Client: My target is an SH3 domain-containing protein from Enterobacterales, possibly just one domain of it. The site mixes tryptophans and tyrosines with acidic side chains. How can a nanobody cover those rings while satisfying the polar groups among them?

Target: MRKGIVIHDYVSAYPNPIKLQAGDIVSISHSDIEYPYWIWTTNSLNVSGWVPQQILDLIYPDNAICKEDYTAHELTVKAGEYLYLDRVLNGWYWAYKDSGEAGWMPQEYIDSKMP

Starting nanobody: QVQLQESGGGLVQAGGSLRLSCAASGSISSFFFIGWYRQAPGKEREFVAGIYSNGGTYYADSVKGRFTISRDNAKNTVYLQMNSLKPEDTAVYYCAVKAQPSLGTRSTDVSARDYWGQGTQVTVSS

In silico complex, binder last:
């Protein structure tokens, strides 16, 4: 797992991120192009958030089936903090703090060129 | 603390044009998204147009082809060029900033903006 350094403070503003389990049937919005390849999605608890299209099987016209467990949880970090980088989807890293907390970070806020 | 000040509103006849300005106290190139929102009498505030830090733009369907958003980073100012104005465009126009991207909000959401201007009135007469 590659290390990166946070180059810009990031504060998560959403204490209740959308959560999905594989097999969940969800509602999706057709008007959503604001985040390329992210789908605005609403779960059965009426919580909404951006979900990568790669983990959704779209069902015409307004539904999808979730292919894997997912959360839109974001990390809160300070510049200079190190993170372990797992995967990147559509401009965002899924990353881990030293504590083991995992979450999303905008790719542009992390320098991944580490020795 | 970011301060936003709108200007350029006024009274105009239908079919006319106006250019709104939103001057920011901080560098606009550092904000994820700057948008224009409007509120007509008795209605909820709604999204009009916005510009991302990377230069990409997004428009409400009701204004596509008539309104153009742009920015001047050296002046820390965002502009809304409004052409072919209709009486339905009558509203108080607000600029607002979302400082950082988030997986929990959309550009059209009113409730998750970090900073708001005080608004400028646009009135389009028939």
């Amino acid at each position: 797992m590659r290390k990166g350094i946070v180059i810009h403070d990031y504060v998560s503003a959403y204490p209740n991120p959308i959560k999905l389990q594989a097999g969940d049937i969800v509602s999706i919005s057709h008007s959503d192009i604001e985040y390329p390849y992210w789908i605005w999605t609403t779960n059965s608890l009426n919580v909404s958030g951006w979900v990568p299209q790669q983990i959704l099987d779209l069902i015409y016209p307004d539904n999808a089936i979730c292919k894997e467990d997912y959360t839109a949880h974001e990390l809160t970090v300070k510049a200079g903090e190190y993170l372990y980088l797992d995967r990147v989807l559509n401009g965002w890293y899924w990353a881990y703090k030293d504590s083991g907390e995992a979450g999303w970070m905008p790719q542009e806020y992390i320098d991944s060129k580490m020795p | 603390q970011v301060q936003l000040q709108e200007s350029g509103g006024g009274l105009v006849q239908a079919g006319g044009s106006l250019r709104l300005s939103c001057a920011a106290s901080g560098s606009i190139s550092s904000f994820f998204f700057i948008g224009w929102y409007r509120q007509a009498p008795g209605k909820e505030r709604e999204f009009v147009a916005g510009i991302y830090s990377n230069g990409g733009t997004y428009y409400a369907d009701s204004v596509k082809g008539r309104f153009t958003i742009s920015r001047d980073n050296a002046k820390n100012t965002v502009y809304l060029q409004m052409n072919s104005l209709k009486p339905e465009d009558t509203a108080v126009y607000y600029c607002a900033v979302k400082a950082q991207p988030s997986l929990g909000t959309r550009s059209t959401d009113v409730s998750a903006r970090d900073y708001w201007g005080q608004g400028t009135q646009v009135t389009v007469s028939s």

Consultant: All structures and binding outcomes here are computed, not measured. Numbering runs sequentially along each chain, without an antibody scheme. Each mutant is built on the running best and compared with it.

Client: Take R106M in the binder's CDR3. The arginine lies against target W40 and W50.

Consultant: It is computed to be strongly unfavorable, and no reliable binding arrangement emerges. Methionine is long but lacks arginine's flat, charged tip, which probably suits tryptophan rings.

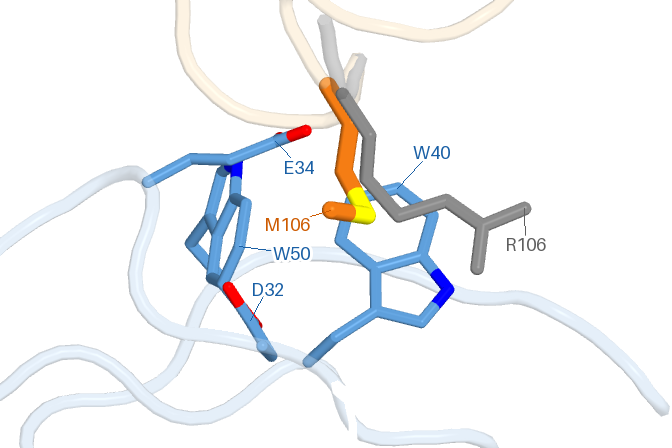
R106M overlaid on the earlier pose near target D32, E34, W40 and W50, with the old side chain gray, the new one orange and target residues blue. These views use one predicted model apiece and draw its polar contacts as dashes; some don't hold up in repeat predictions, and the text doesn't count them.

Client: What about L103D with D109T, both in CDR3? The leucine nestles among target W38, W50, W92 and W104, its backbone hydrogen-bonded to W50 and E74. Binder D109 only grazes target W40.

Consultant: The pair is computed to be very unfavorable, leaving the complex uncertain. Burying a carboxylate among tryptophans is probably costly, though D109T may contribute.

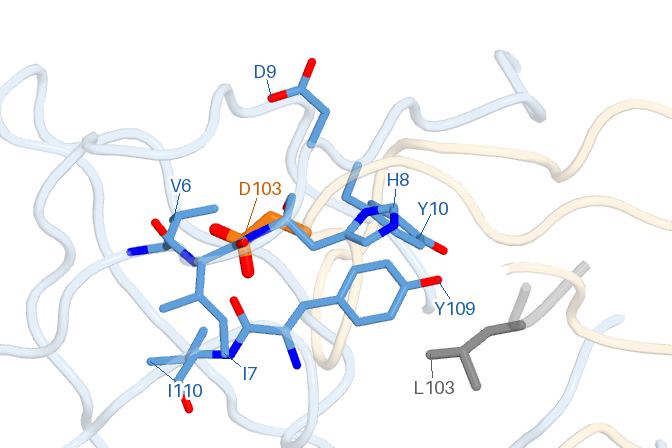
L103D overlaid on the earlier pose, with target H8, D9, Y10 and Y109.

Client: And P101R with L103Y? This CDR3 proline touches target W92 and P106, with a backbone hydrogen bond to Y10, while the leucine occupies the tryptophan pocket.

Consultant: This mutant is also computed to be strongly unfavorable, with no dependable placement. Tyrosine may crowd the pocket, or the loop may need proline's rigidity; the effects cannot be separated.

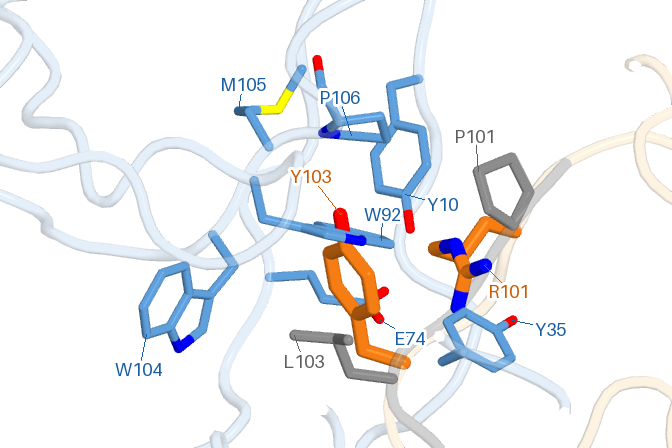
P101R and L103Y overlaid on the earlier pose, with target Y10, Y35, W92 and W104.

Client: S102L with G104F? In CDR3, the serine hydrogen-bonds to target E74 and, through its backbone, to Y35. The glycine brushes target Y14, W40, W50 and E74.

Consultant: Together they are computed to be highly unfavorable, and the model cannot settle on a complex. Losing the hydroxyl, or adding greasy bulk beside an acid, could be responsible.

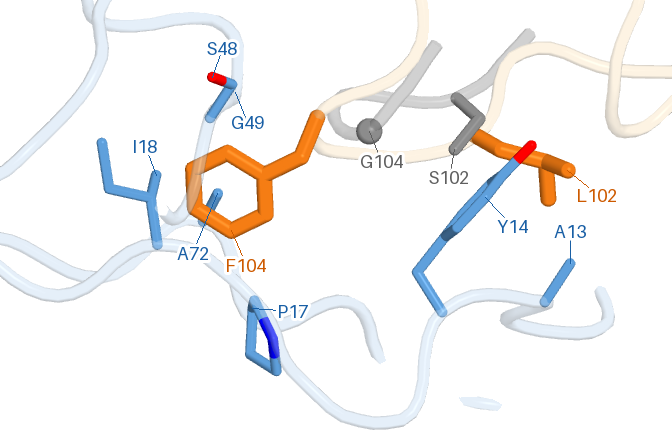
S102L and G104F overlaid on the earlier pose, with target Y14, P17, I18 and A72.

Client: How does S102T fare, at that same serine bonded to target Y35 and E74?

Consultant: It is computed to be neutral. Both hydrogen bonds persist, presumably because threonine keeps the hydroxyl and its extra methyl fits. Serine stays.

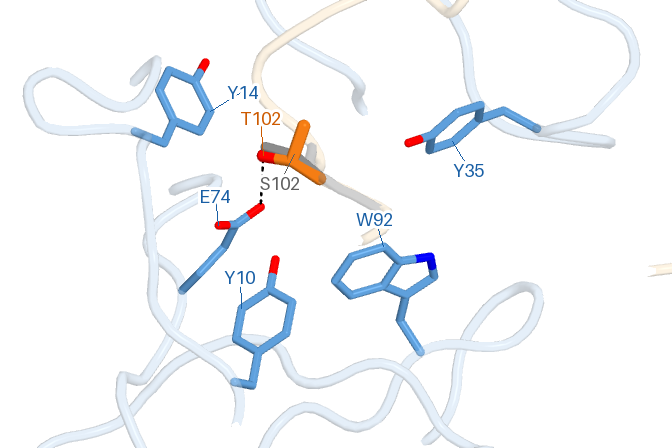
S102T with target Y10, Y14, Y35 and E74.

Client: Suppose S102K is paired with R106E, replacing the partner of target E74 and the arginine on target W40 and W50.

Consultant: The result is computed to be strongly unfavorable, with no trustworthy docking. Lysine could complement E74 but may be too long, and glutamate is a poor partner for electron-rich rings. Either could be the cause.

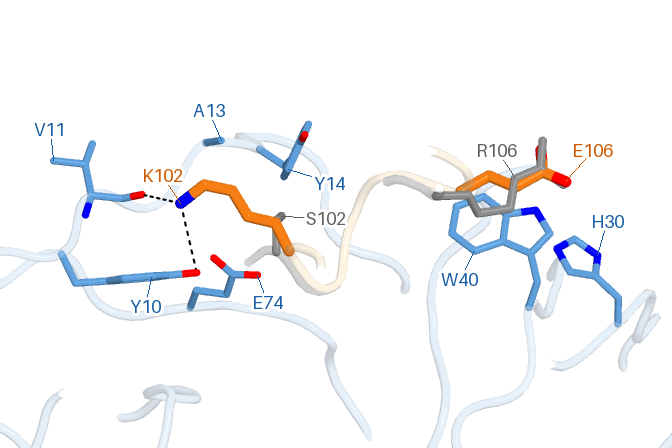
S102K and R106E with target Y14, H30, W40 and E74.

Client: In CDR2, binder Y52 rests against target E34, and binder Y58 against target I33. What do Y52R and Y58R do together?

Consultant: They are computed to be neutral and are not kept. R52 still touches E34 and hydrogen-bonds to its backbone, while R58 forms a salt bridge with target D32. The cost of stripping water from charged groups may cancel the gain.

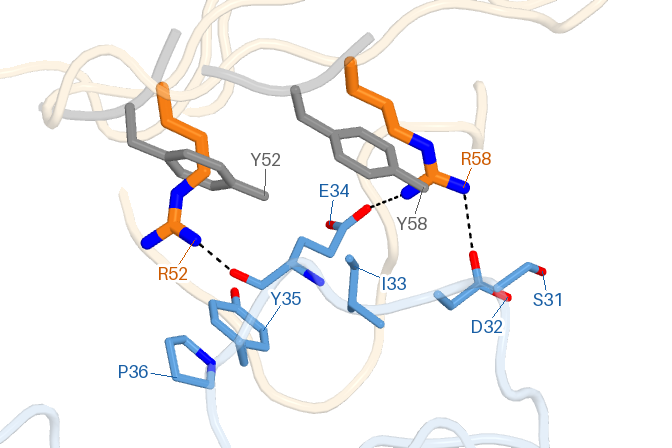
Y52R and Y58R with target D32, I33 and E34.

Client: And Y58H alone, replacing the ring against target I33?

Consultant: That too is computed to be neutral. Histidine only skims target D32 and I33, suggesting that the tyrosine's contact is dispensable.

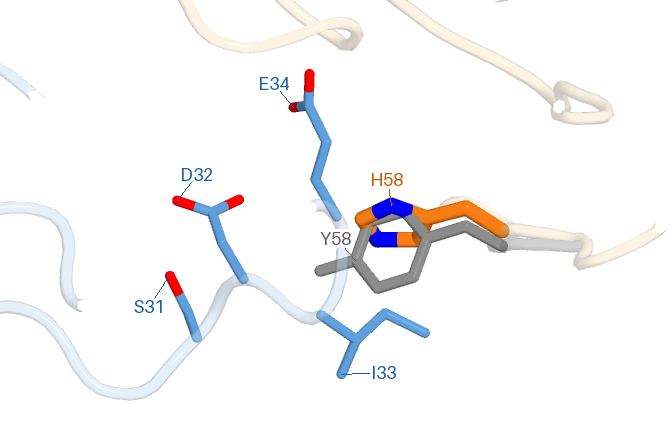
Y58H with target S31, D32, I33 and E34.

Client: What happens with L103T, at the leucine surrounded by the target's tryptophans?

Consultant: On its own it is computed to be strongly unfavorable, and the binder has no reliable position. Shorter, more polar threonine probably underfills the pocket. This change isolates the leucine's importance.

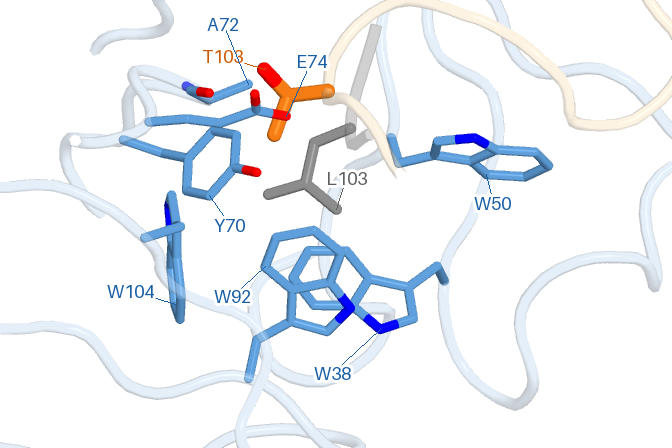
L103T overlaid on the earlier pose, with target W38, W50, W92 and W104.

Client: P101N? The proline meets target W92 and P106, and its backbone bonds to Y10.

Consultant: It is computed to be unfavorable. Asparagine keeps the Y10 bond and W92 contact, and both touches and hydrogen-bonds to target Y35. But the P106 contact goes, as does binder Q100's bond to the backbone of target D9. Proline's ring likely helps by both filling space and shaping the loop.

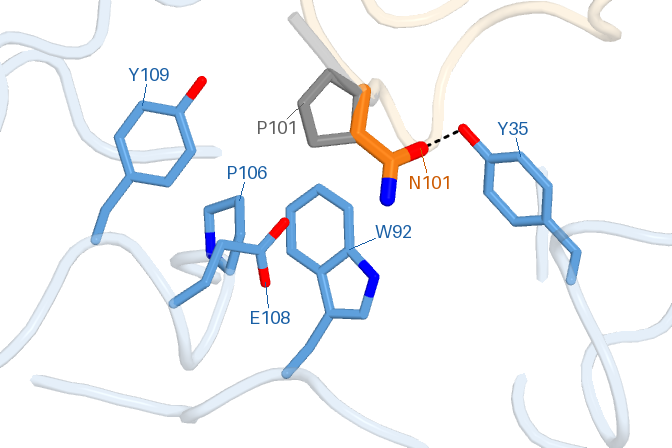
P101N with target Y35, W92, P106 and Y109.

Client: In CDR1, binder F32 leans on target Y35. What about F32Y?

Consultant: The effect is computed to be neutral. The ring stays on Y35 and the hydroxyl bonds to target E34. Binder P101 and L103 gain contact with Y35, and R106 with target D32, but binder Q100 loses its D9 bond. These shifts may offset one another, and phenylalanine stays.

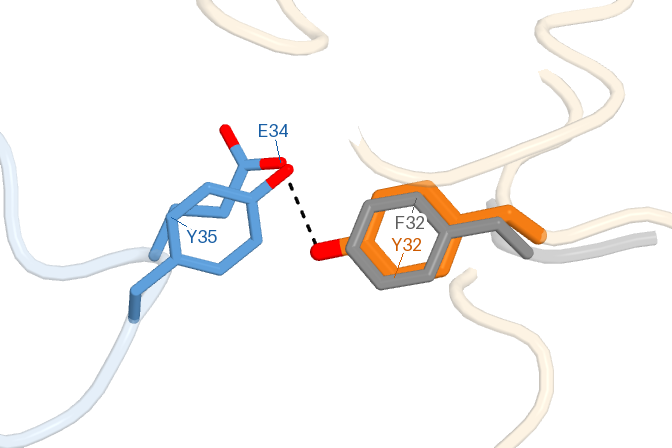
F32Y with target E34 and Y35.

Client: R106V, at the arginine lying on target W40 and W50?

Consultant: Valine is computed to be strongly unfavorable. It retains W40 but loses W50, although binder L103 picks up target Y35. Since methionine also fares badly, hydrophobic contact alone seems no substitute for arginine's combination of reach and charge.

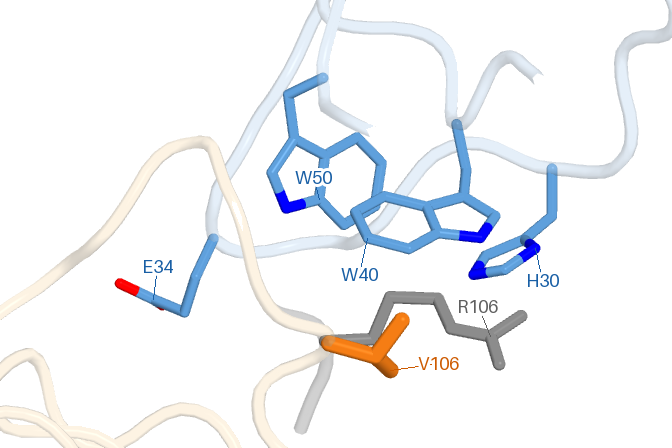
R106V with target H30, E34, W40 and W50.

Client: How about Y58N, at the CDR2 tyrosine touching target I33?

Consultant: This is computed to be favorable and becomes the running best. Asparagine merely grazes target D32, while binder Y52 gains a hydrogen bond to target E34 and binder P101 meets target Y35. A smaller residue may let its neighbors settle, but histidine also loosens this contact without benefit, so the explanation is incomplete.

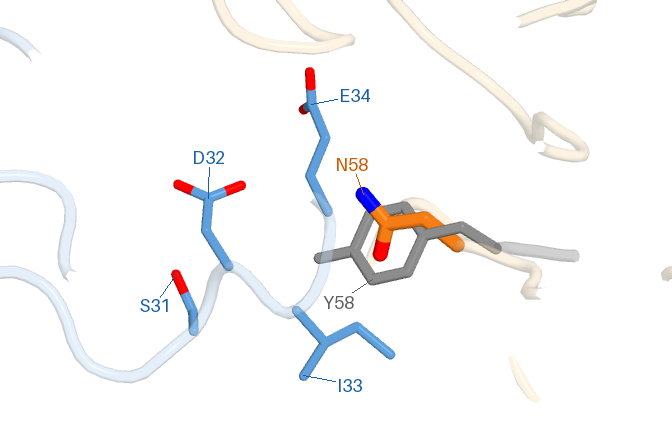
Y58N with target S31, D32, I33 and E34.

Client: Then P101K with L103V? The proline now touches target Y35, W92 and P106 and bonds to Y10; the leucine remains in its tryptophan pocket.

Consultant: The combination is computed to be very unfavorable, with no credible complex. Valine is nonpolar but may be too short, while lysine removes proline's constraint. Neither can be blamed alone.

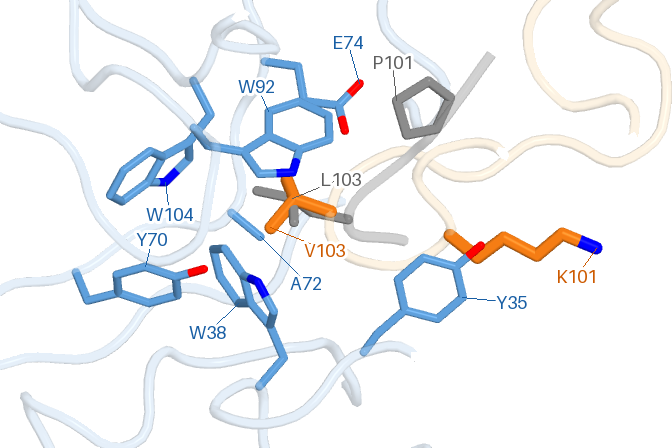
P101K and L103V with target Y35, W38, W92 and W104.

Client: What about F32Y with T57I? The phenylalanine touches target Y35, and the CDR2 threonine lightly meets target I33.

Consultant: This pair is computed to be unfavorable. Y32 bonds to target E34, but both it and binder P101 lose Y35, and isoleucine gets no firmer hold on I33. Weaker coverage of Y35 may matter. F32Y was neutral before Y58N, so either T57I or the altered background could explain the difference.

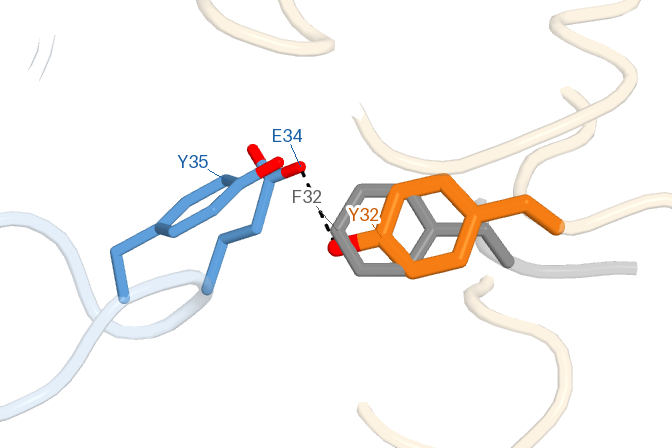
F32Y with target E34 and Y35.

Client: N54S with G104N? Binder N54, in CDR2, has no lasting target contact, and the glycine only brushes target Y14, W40, W50 and E74.

Consultant: These are computed to be favorable, and both enter the running best. S54 hydrogen-bonds to target E34. N104 lies against target Y14 and P17 and bonds to E74 and the A72 backbone. Binder K98 gains a hydrogen bond to Y14, and binder A112 touches that ring. Lost are the bonds from binder Y52 and the S107 backbone to E34, and P101's contact with Y35. Compact polar side chains seem to suit these spots, though the credit cannot be divided.

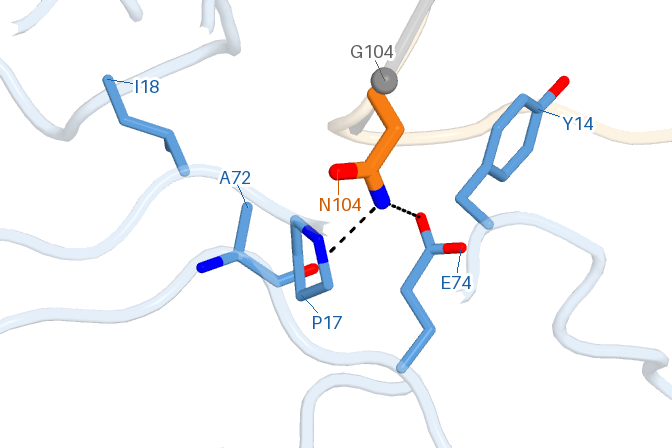
G104N with target Y14, P17, A72 and E74.

Client: K98R, at the CDR3 lysine now bonded to target Y14?

Consultant: It is computed to be neutral, so lysine stays. Arginine makes no persistent target contact, and binder A112 also leaves Y14. Those particular contacts apparently add little.

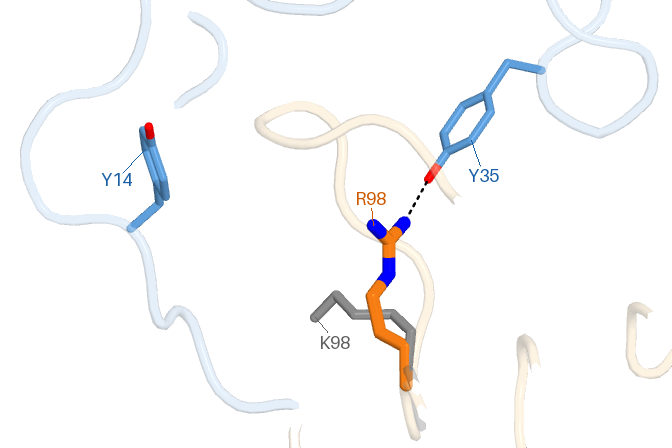
K98R with target Y14 and Y35.

Client: And G56N with A99K? The CDR2 glycine has no regular target partner, and the CDR3 alanine just grazes target Y109.

Consultant: The mutant is computed to be favorable and becomes the running best. N56 rests against target I33 and hydrogen-bonds to E34, while K99 finds no stable partner. Asparagine offers the more visible explanation, but lysine's charge could help near an acidic surface, and neither change appears alone.

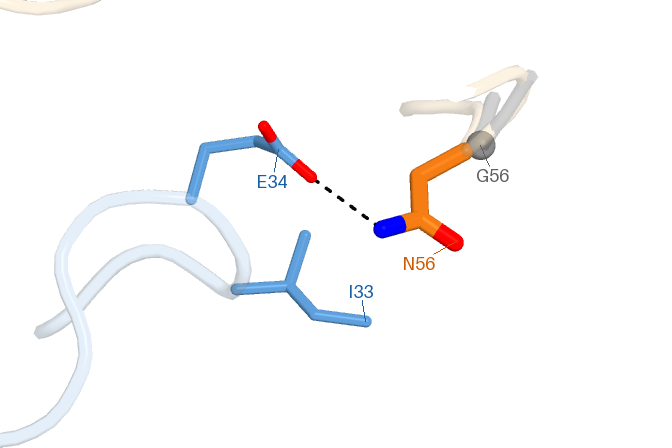
G56N with target I33 and E34.

Client: Which design comes out best overall?

Consultant: That one, carrying N54S, G56N, Y58N, A99K and G104N. Against the start it is computed to be strongly favorable, with a confidently predicted interface.

Final nanobody: QVQLQESGGGLVQAGGSLRLSCAASGSISSFFFIGWYRQAPGKEREFVAGIYSSGNTNYADSVKGRFTISRDNAKNTVYLQMNSLKPEDTAVYYCAVKKQPSLNTRSTDVSARDYWGQGTQVTVSS

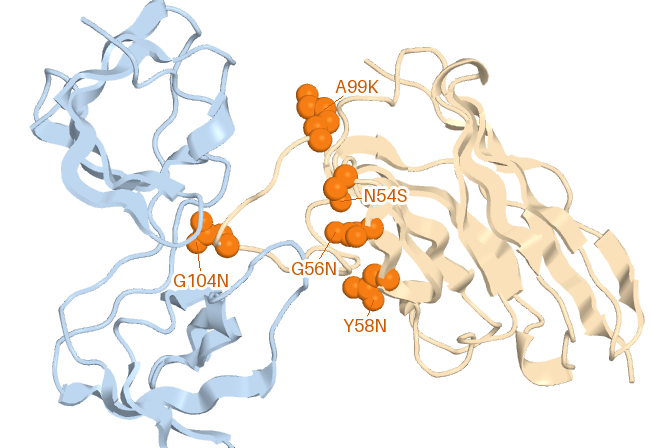
The whole final complex, with the target pale blue, the binder pale orange and side chains that differ from the start as orange spheres.

Client: So what does this target want from a binder?

Consultant: The predictions favor a CDR3 built around leucine at 103 for the tryptophan pocket, proline at 101 against target W92, and arginine at 106, which ends up against target H30 and W40. Position 102 suits a small hydroxyl side chain, serine or threonine, facing target E74. Binder Q100 and T105, never varied, add hydrogen bonds to the target's D9 and V11 backbone and to W50, respectively.

Around that core, they favor an aromatic ring at binder 32 on target Y35, asparagine at 58, and compact polar residues: S54 and N56 toward target E34, and N104 toward target E74, although each of those three arrives with a partner change.

They disfavor replacing L103, P101 or R106, and adding greasy bulk at 102 and 104 together. An extra salt bridge or hydrogen bond does not by itself ensure better predicted binding, especially when it costs contact with the target's rings.